The target is a nucleotidyltransferase family protein.

Target sequence: MSHVPPALFVALTELVPELHVHCAEPWCLIGSAGALLLGADVGVADVDVLVSRADADVLMTRWADRRDASHAPADGDRFRSHFARFRFPGLPVEVMGGLELDAGEGWQPVSPGKLVLVGLQGLAVPVPALDEQIRIFESFGRDKDRARAAALRKLRQPPSVLPIVSSS

Starting binder sequence: MEIKEQIKRIIEQIKEILKKEKLSPWVLEIIKEMLLIAKENGDKEKAEIVKELFEKIEEVKGDKELRIKYLNEYAEKLLK

Here is the predicted structure of the unmutated complex.
Amino acid sequence: MSHVPPALFVALTELVPELHVHCAEPWCLIGSAGALLLGADVGVADVDVLVSRADADVLMTRWADRRDASHAPADGDRFRSHFARFRFPGLPVEVMGGLELDAGEGWQPVSPGKLVLVGLQGLAVPVPALDEQIRIFESFGRDKDRARAAALRKLRQPPSVLPIVSSS
Amino acid sequence: MEIKEQIKRIIEQIKEILKKEKLSPWVLEIIKEMLLIAKENGDKEKAEIVKELFEKIEEVKGDKELRIKYLNEYAEKLLK
Repeated sequence: MSHVPPALFVALTELVPELHVHCAEPWCLIGSAGALLLGADVGVADVDVLVSRADADVLMTRWADRRDASHAPADGDRFRSHFARFRFPGLPVEVMGGLELDAGEGWQPVSPGKLVLVGLQGLAVPVPALDEQIRIFESFGRDKDRARAAALRKLRQPPSVLPIVSSS
Repeated sequence: MEIKEQIKRIIEQIKEILKKEKLSPWVLEIIKEMLLIAKENGDKEKAEIVKELFEKIEEVKGDKELRIKYLNEYAEKLLK
């Protein structure tokens, strides 16, 4: 196993095939799992899945027996989606259908532009590309989001810029 | 995990995807993941087989019976 925590790998092994079979529109993992899969040094306590609203309806029907009857997610004044939390082995899974953010200018869709597939022991896991994840975390703007953006920025640090030293 | 097991996992996933009327938007990219696995392991023969599978599925993905037939034929080559 690479640097992926065992609990995350167990969850992804069951989750990812289901998403590929049952989602008809583009989807991806966001949040700390998306960042970790690109190599960021972050902790992962749950798996956040960004899907269309229509695909969220499909998953809610299919995974009804996994449904965790928790209350709505925190920060409802800033985030809204067709949301459900599901029990999976390893880590809980949160599905956000048609996620929107209100950062002070009204509700705007959270829409990653570029996605990449991360290969993980025969799983193919779509996540937003590095620059897209950084943009999204910075738009979310919570302390934890800024920390995750910072962790991702370390992966994009240019090669060390050596001082130009005059040999004379 | 062994390369054969990784390829088997992906093939089983693709089989389920190809049975659906609305295909995953990632189906061709998932096939590319097998190509990357074969290339990273220096298996030129499997890489060529996967490349052929990619081309066949890309051509015929609108034909459910034919795309499943091709997947089964190429899966036998890849898992043996």

Every structure here is a computed model of the binder with its target, and every binding outcome is a prediction drawn from those models, not a measurement.

## Trial 1: Q13Y + I17V

With Q13Y + I17V in its first helix, the binder is predicted to bind more weakly than the starting design, which remains the template. The tyrosine keeps glutamine's contact with target H20, reaches target P17 and hydrogen-bonds to the target backbone at A124. The valine, like isoleucine, touches target H20 and V21. Farther off, binder M1 loses its backbone hydrogen bond to target Q121, but with gains alongside losses, the contacts offer no clear explanation.

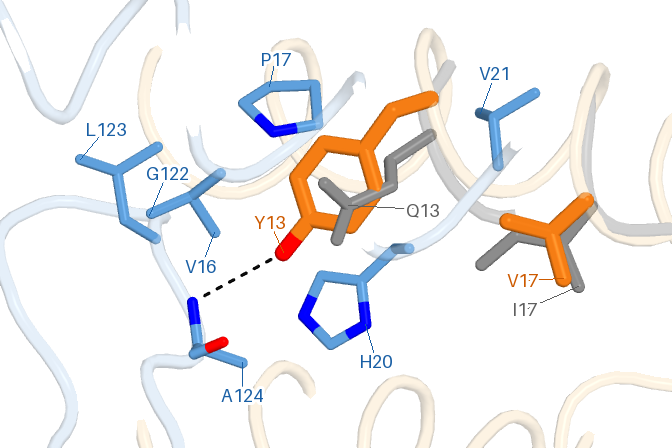
Q13Y + I17V near target P17, H20, V21 and A124, with old side chains in gray, new ones in orange and target residues in blue. Dashes in these pictures mark polar contacts in a single prediction; the discussion ignores those that don't recur across predictions.

## Trial 2: I10L + I17W

I10L + I17W makes the binder much less likely to bind, by the model. In the template's first helix, I10 rests against target G122 and I17 against target H20 and V21. The variant has no reliable placement on the target. Tryptophan may be too bulky here, though the differently branched leucine could also be responsible.

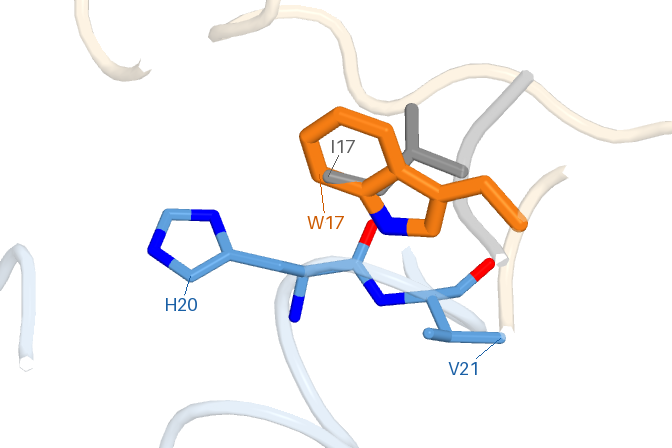
I17W beside target H20 and V21.

## Trial 3: E33L

The single mutation E33L, in the second helix, is predicted to tighten binding. The glutamate only grazed target G119, whereas leucine settles against target L117, G119 and A124, along with P163 and V165 in the target's C-terminal tail. This surface is nonpolar, so leucine can probably bury itself there without the cost of stripping water from a charge. The variant becomes the template.

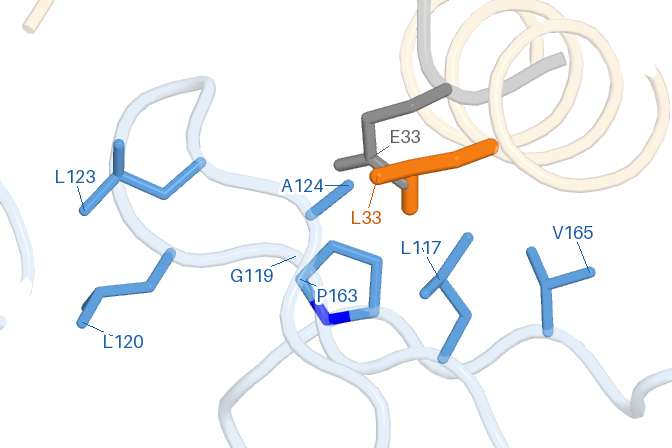
E33L with target L117, G119, A124, P163 and V165.

## Trial 4: L33N

Changing the same position again, L33N gives much weaker predicted binding. Asparagine makes only glancing contacts around target G119 and A124, and binder E29, K32 and L36 lose contacts with the tail. Since asparagine is close to leucine in size and has no charge, the position seems to need a hydrophobic side chain, not simply a neutral one. Leucine stays.

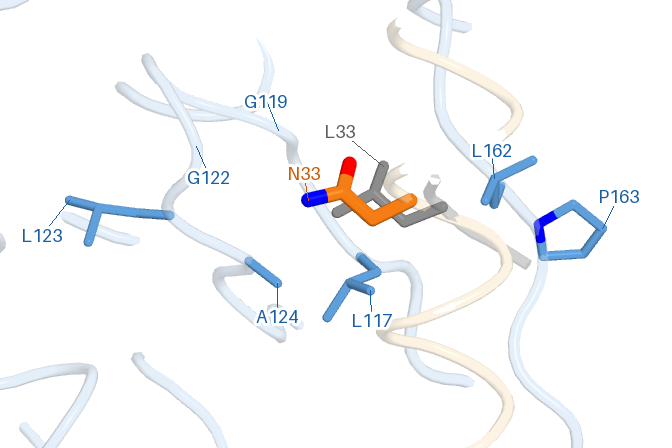
L33N near target L117, G119, A124 and P163.

## Trial 5: I37T

By the model, I37T leaves the binder far less likely to bind. This second-helix isoleucine only brushes target P163, and threonine makes no lasting contact. Elsewhere, binder W26 loses target L117 while gaining target P26 and I164. So slight a direct contact hardly explains the result; the isoleucine may instead support the binder's own fold.

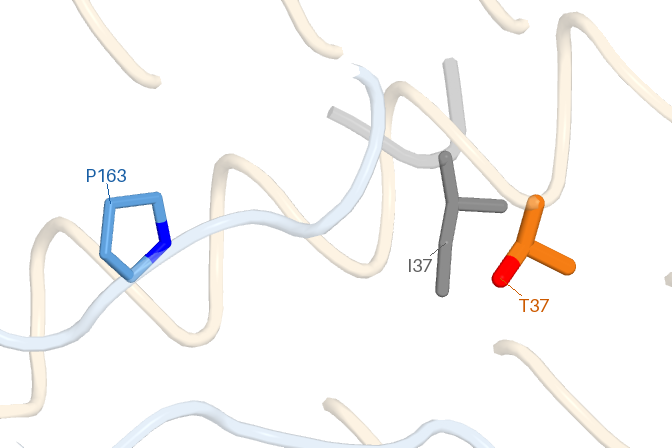
I37T near target P163.

## Trial 6: P25R + E29K + L36V + E40L

Together, P25R + E29K + L36V + E40L are predicted to weaken binding greatly. The binder docks differently. Its loop residue 25 loses target E25, and in the second helix residue 29 leaves target S167 to skim H20 and V21. V36 now meets target P26 instead of the tail, and L40 lies against target G113, K114 and L115. No single mutation can be blamed for the rearrangement.

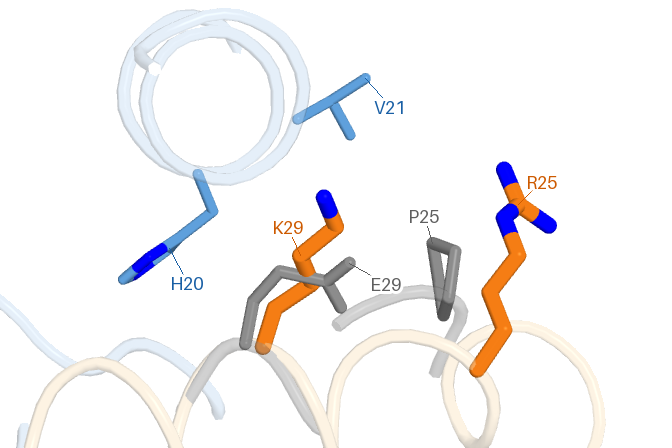
E29K and P25R with target H20 and V21, the old binder superimposed on the new pose.

## Trial 7: M1N + Q6K + L33N + E59K

The variant carrying M1N + Q6K + L33N + E59K is much less likely to bind, by the model. It has no dependable docking position. In the template, M1 and Q6 contact target Q121, L33 covers the nonpolar patch, and E59, in the third helix, stays clear of the target. L33N was damaging alone and could account for this, leaving the other mutations untested.

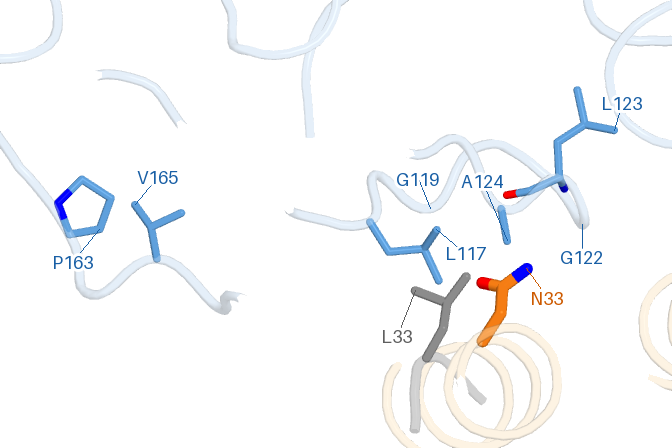
L33N with target L117, G119, A124, P163 and V165.

## Trial 8: R9K + E29I

Predicted binding is far weaker with R9K + E29I. The template's R9, in the first helix, hydrogen-bonds to the backbone of target Q121 and lies along target G122 and L123. Lysine retains only the G122 contact, while residue 29 trades target S167 for I164. Lysine preserves the charge, so arginine's reach and flat guanidinium group may be what matters, although E29I confounds the comparison.

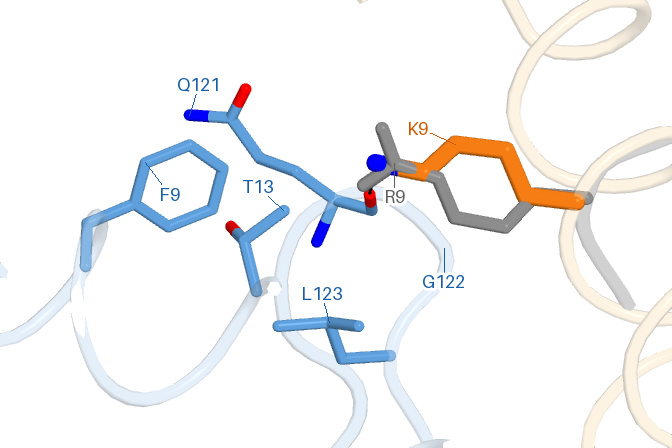
R9K beside target Q121, G122 and L123.

## Trial 9: Q13W + E40S

Q13W + E40S sharply lowers the modeled likelihood of binding. The template's Q13 sits against target P17 and H20, while E40 has only a marginal contact with target P163. No trustworthy complex emerges for the variant. Position 13 is the likelier cause, since a large, rigid ring replaces a flexible amide within the interface, but the mutations are not separated.

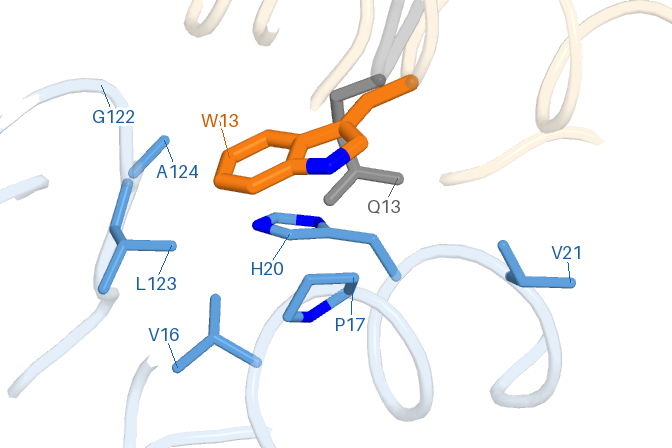
Q13W near target P17, H20 and G122.

## Trial 10: M1N + R9K

With M1N + R9K, the binder is predicted to bind much more weakly. The N-terminal methionine contacted target Q121 and made a backbone hydrogen bond to it; asparagine does neither consistently. This time K9 keeps the hydrogen bond to the target's Q121 backbone, yet again misses target L123. Preserving that bond is evidently not enough when the packing around it is lost.

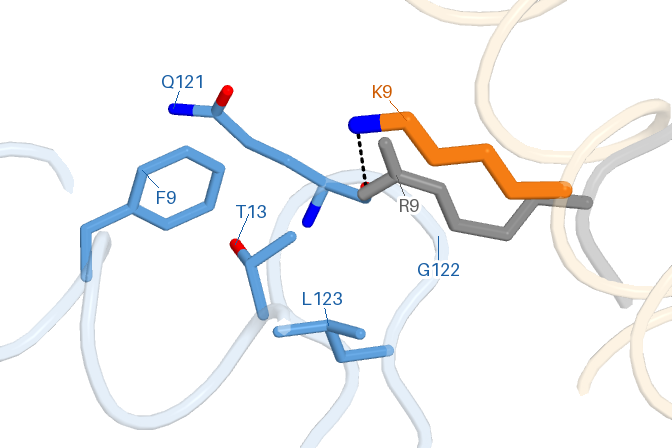
R9K with target Q121, G122 and L123.

## Trial 11: Q6I + Q13H

The pair Q6I + Q13H is far less likely to bind, by the model. Both replace first-helix glutamines, Q6 against target Q121 and G122, and Q13 against target P17 and H20. The variant cannot be placed with confidence. Isoleucine has no side-chain hydrogen-bonding group and histidine is less flexible than glutamine, so either could fit poorly beside the target's exposed backbone.

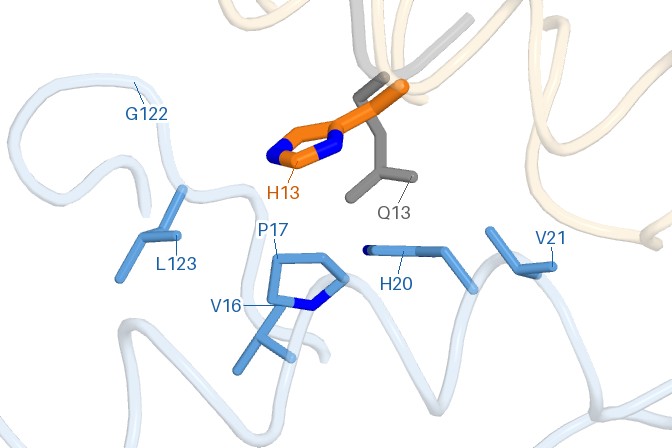
Q13H near target P17, H20 and G122.

## Trial 12: R9Q + E40Q

For R9Q + E40Q, the prediction is much weaker binding. Q9 only grazes target Q121 and G122, without arginine's hydrogen bond or its contact with target L123. Q40 loses an already faint contact with target P163. Every replacement of R9 has given up L123, which suggests that arginine's length is useful, though each came with another mutation.

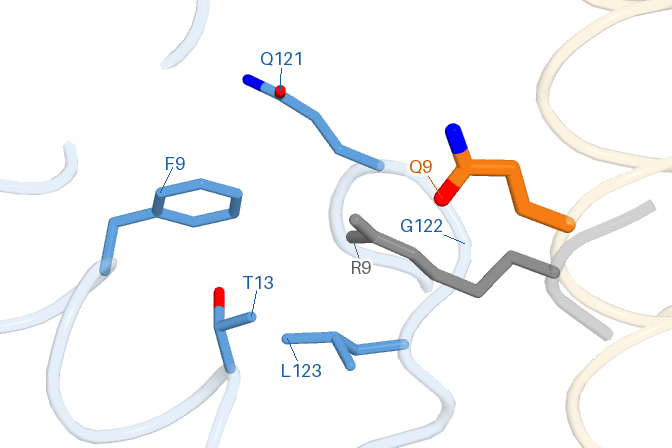
R9Q beside target Q121, G122 and L123.

## Trial 13: W26V + E40L

Introducing W26V + E40L weakens predicted binding severely. At the start of the second helix, W26 spreads across target H20, W27, L115, L117, P126 and S167. Valine merely brushes target V21, and the binder adopts another pose, with L40 against target G113 and L115. Losing a broad aromatic face plausibly removes an anchor. However, E40L also accompanied the altered pose in trial 6 and may itself draw the binder elsewhere.

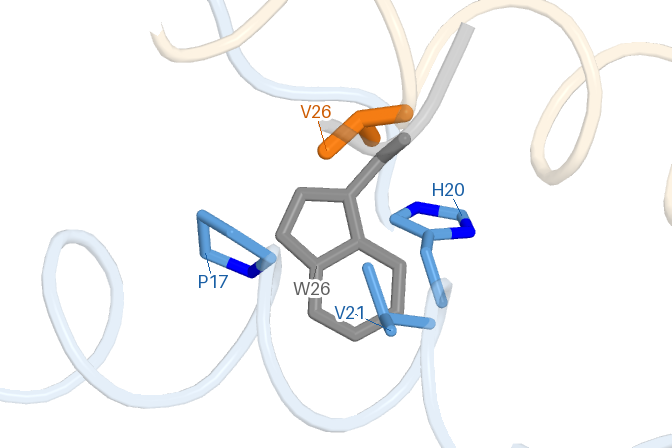
W26V with target P17, H20 and V21, the old binder superimposed on the new pose.

## Trial 14: M1N

On its own, M1N makes the binder much less likely to bind, by the model. The template's methionine rests against target Q121, and without it no convincing pose is found. Asparagine could still offer the same backbone groups, so the longer, nonpolar side chain probably helps seat this end of the binder. M1N may therefore have contributed in trials 7 and 10, although the size of the effect is surprising for a terminal residue.

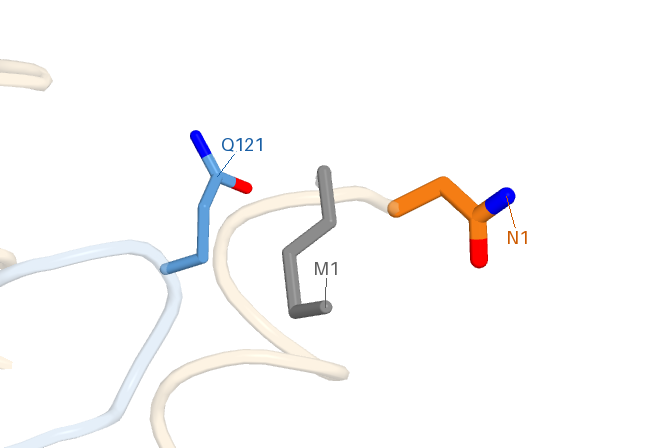
M1N beside target Q121, with the variant superimposed on the earlier design's pose.

## Trial 15: I10V + K20A + S24P + E40K

Binding is predicted to be far weaker after I10V + K20A + S24P + E40K. V10 still touches target G122, but in the loop between the first two helices, alanine retains little of K20's contact with target V21. P24, like serine, only skims target H20, and K40 makes no persistent contact. The binder shifts, and its W26 loses target L117. A shortened side chain and a stiffened loop could each contribute.

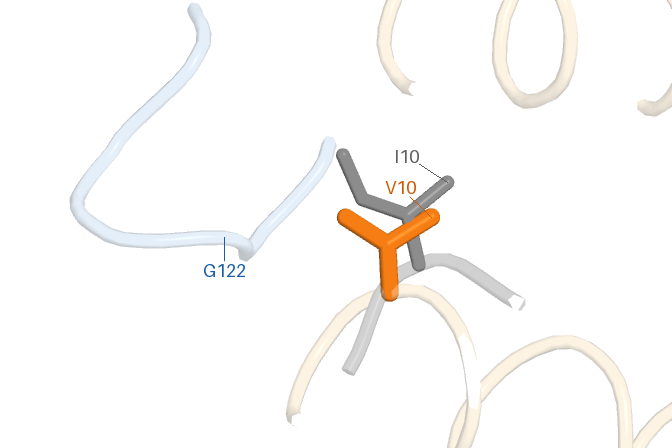
I10V against target G122.

## Trial 16: E29P + L36K

With E29P + L36K in the second helix, the binder is more likely to bind, by the model. Residue 29 leaves target S167 and lightly touches target L117, while residue 36 gives up target P163, I164 and V165. Binder K32 also loses target V165. These mostly lost contacts do not explain the gain, but they suggest that the tail is dispensable. Proline may help shape the early part of the helix, and lysine suits an exposed site. Both mutations enter the template.

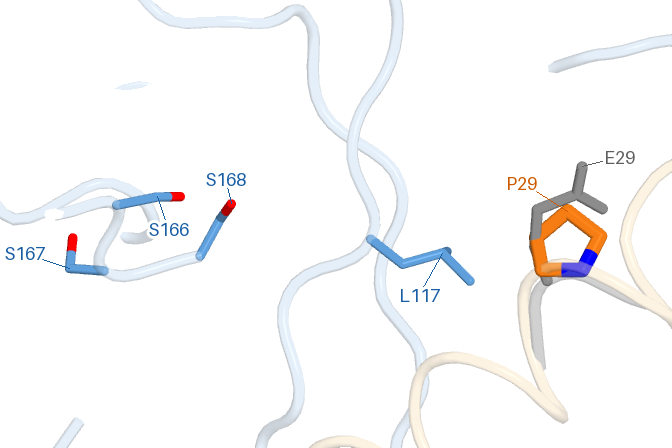
E29P near target L117, S166, S167 and S168.

## Trial 17: I10V + K20R + L23N + L33E

Against this template, I10V + K20R + L23N + L33E is predicted to bind much more weakly. Binder K20 now hydrogen-bonds to the target backbone at H20, V21 and C23; arginine keeps only the V21 bond, though it also touches target H22. V10 retains target G122, and N23 loses a faint contact with target A24. E33 keeps target G119 but loses A124. Reversing the favorable mutation of trial 3 is a likely cause, perhaps compounded by the poorer fit at position 20.

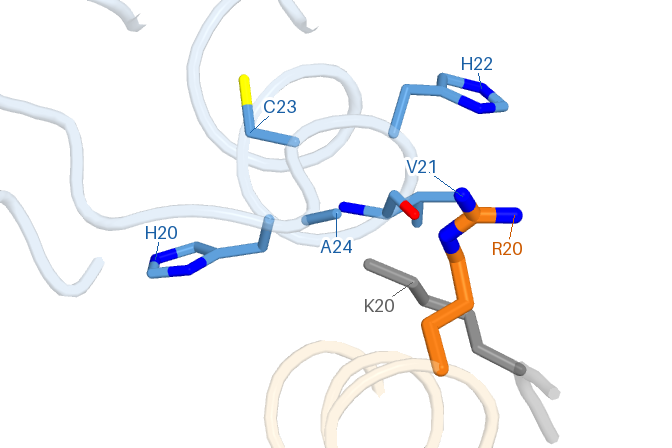
K20R with target H20, V21, H22, C23 and A24.

## Trial 18: I17H + E21P + W26F + K32Q

The combination I17H + E21P + W26F + K32Q is predicted to bind more tightly. Histidine keeps isoleucine's contact with target H20 and adds a hydrogen bond to it. Binder Q13 also gains hydrogen bonds to target H20 and the G122 backbone. Phenylalanine gives up target H20 and L117 but still covers target P26, W27, L115 and P126. Residues 21 and 32 have no stable target contact before or after. The polar network around target H20 is a plausible source of the gain, though no mutation is isolated. All four are kept.

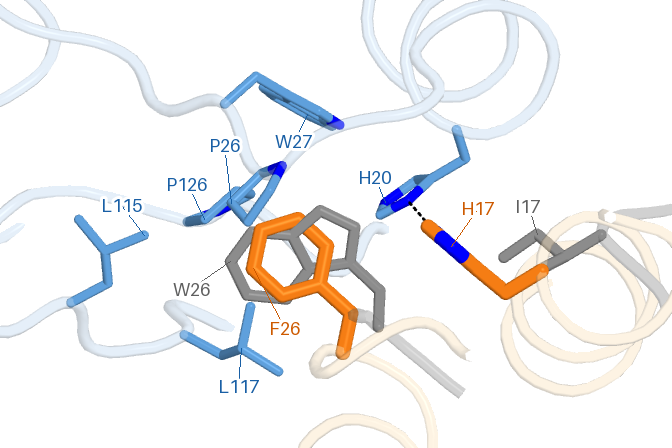
W26F and I17H with target H20, P26, W27, L115, L117 and P126.

## The resulting design

The best design is that of trial 18, carrying I17H + E21P + W26F + E29P + K32Q + E33L + L36K. Its interface is modeled with confidence, and it is predicted to bind much more tightly than the starting design.

Final binder sequence: MEIKEQIKRIIEQIKEHLKKPKLSPFVLPIIQLMLKIAKENGDKEKAEIVKELFEKIEEVKGDKELRIKYLNEYAEKLLK

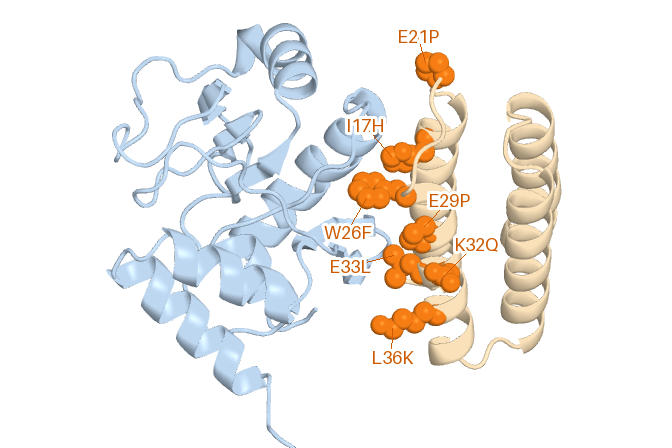
The whole final complex, with the target in pale blue, the binder in pale orange and side chains that differ from the start as orange spheres.

## What this target wants

The predictions favor nonpolar side chains on the binder's second helix. Leucine at 33, against target G119 and A124, is the best-supported choice, since it beats both glutamate and asparagine in single-mutation comparisons. An aromatic residue at 26 covers target P26, W27, L115 and P126, while binder P29 and I30 meet target L117.

Along the first helix and the following loop, they favor side chains that can hydrogen-bond, often to the target's backbone. Binder Q6 and R9 engage the target's Q121–G122 loop, supported by packing from M1 and I10. Binder Q13 links that region to target H20, which also bonds to binder H17. Binder K20 reaches the target backbone at H20 and C23, and binder K22 forms a salt bridge with target E25.

The clearest things to avoid are a polar residue at binder position 33, asparagine at 1 and threonine at 37. With less certainty, because they were tested only in combinations, the predictions also disfavor rings at 13, tryptophan at 17, valine at 26, leucine at 40 and replacements for R9 or K20. Contacts with the target's C-terminal tail appear not to be worth pursuing, as the best design does without them.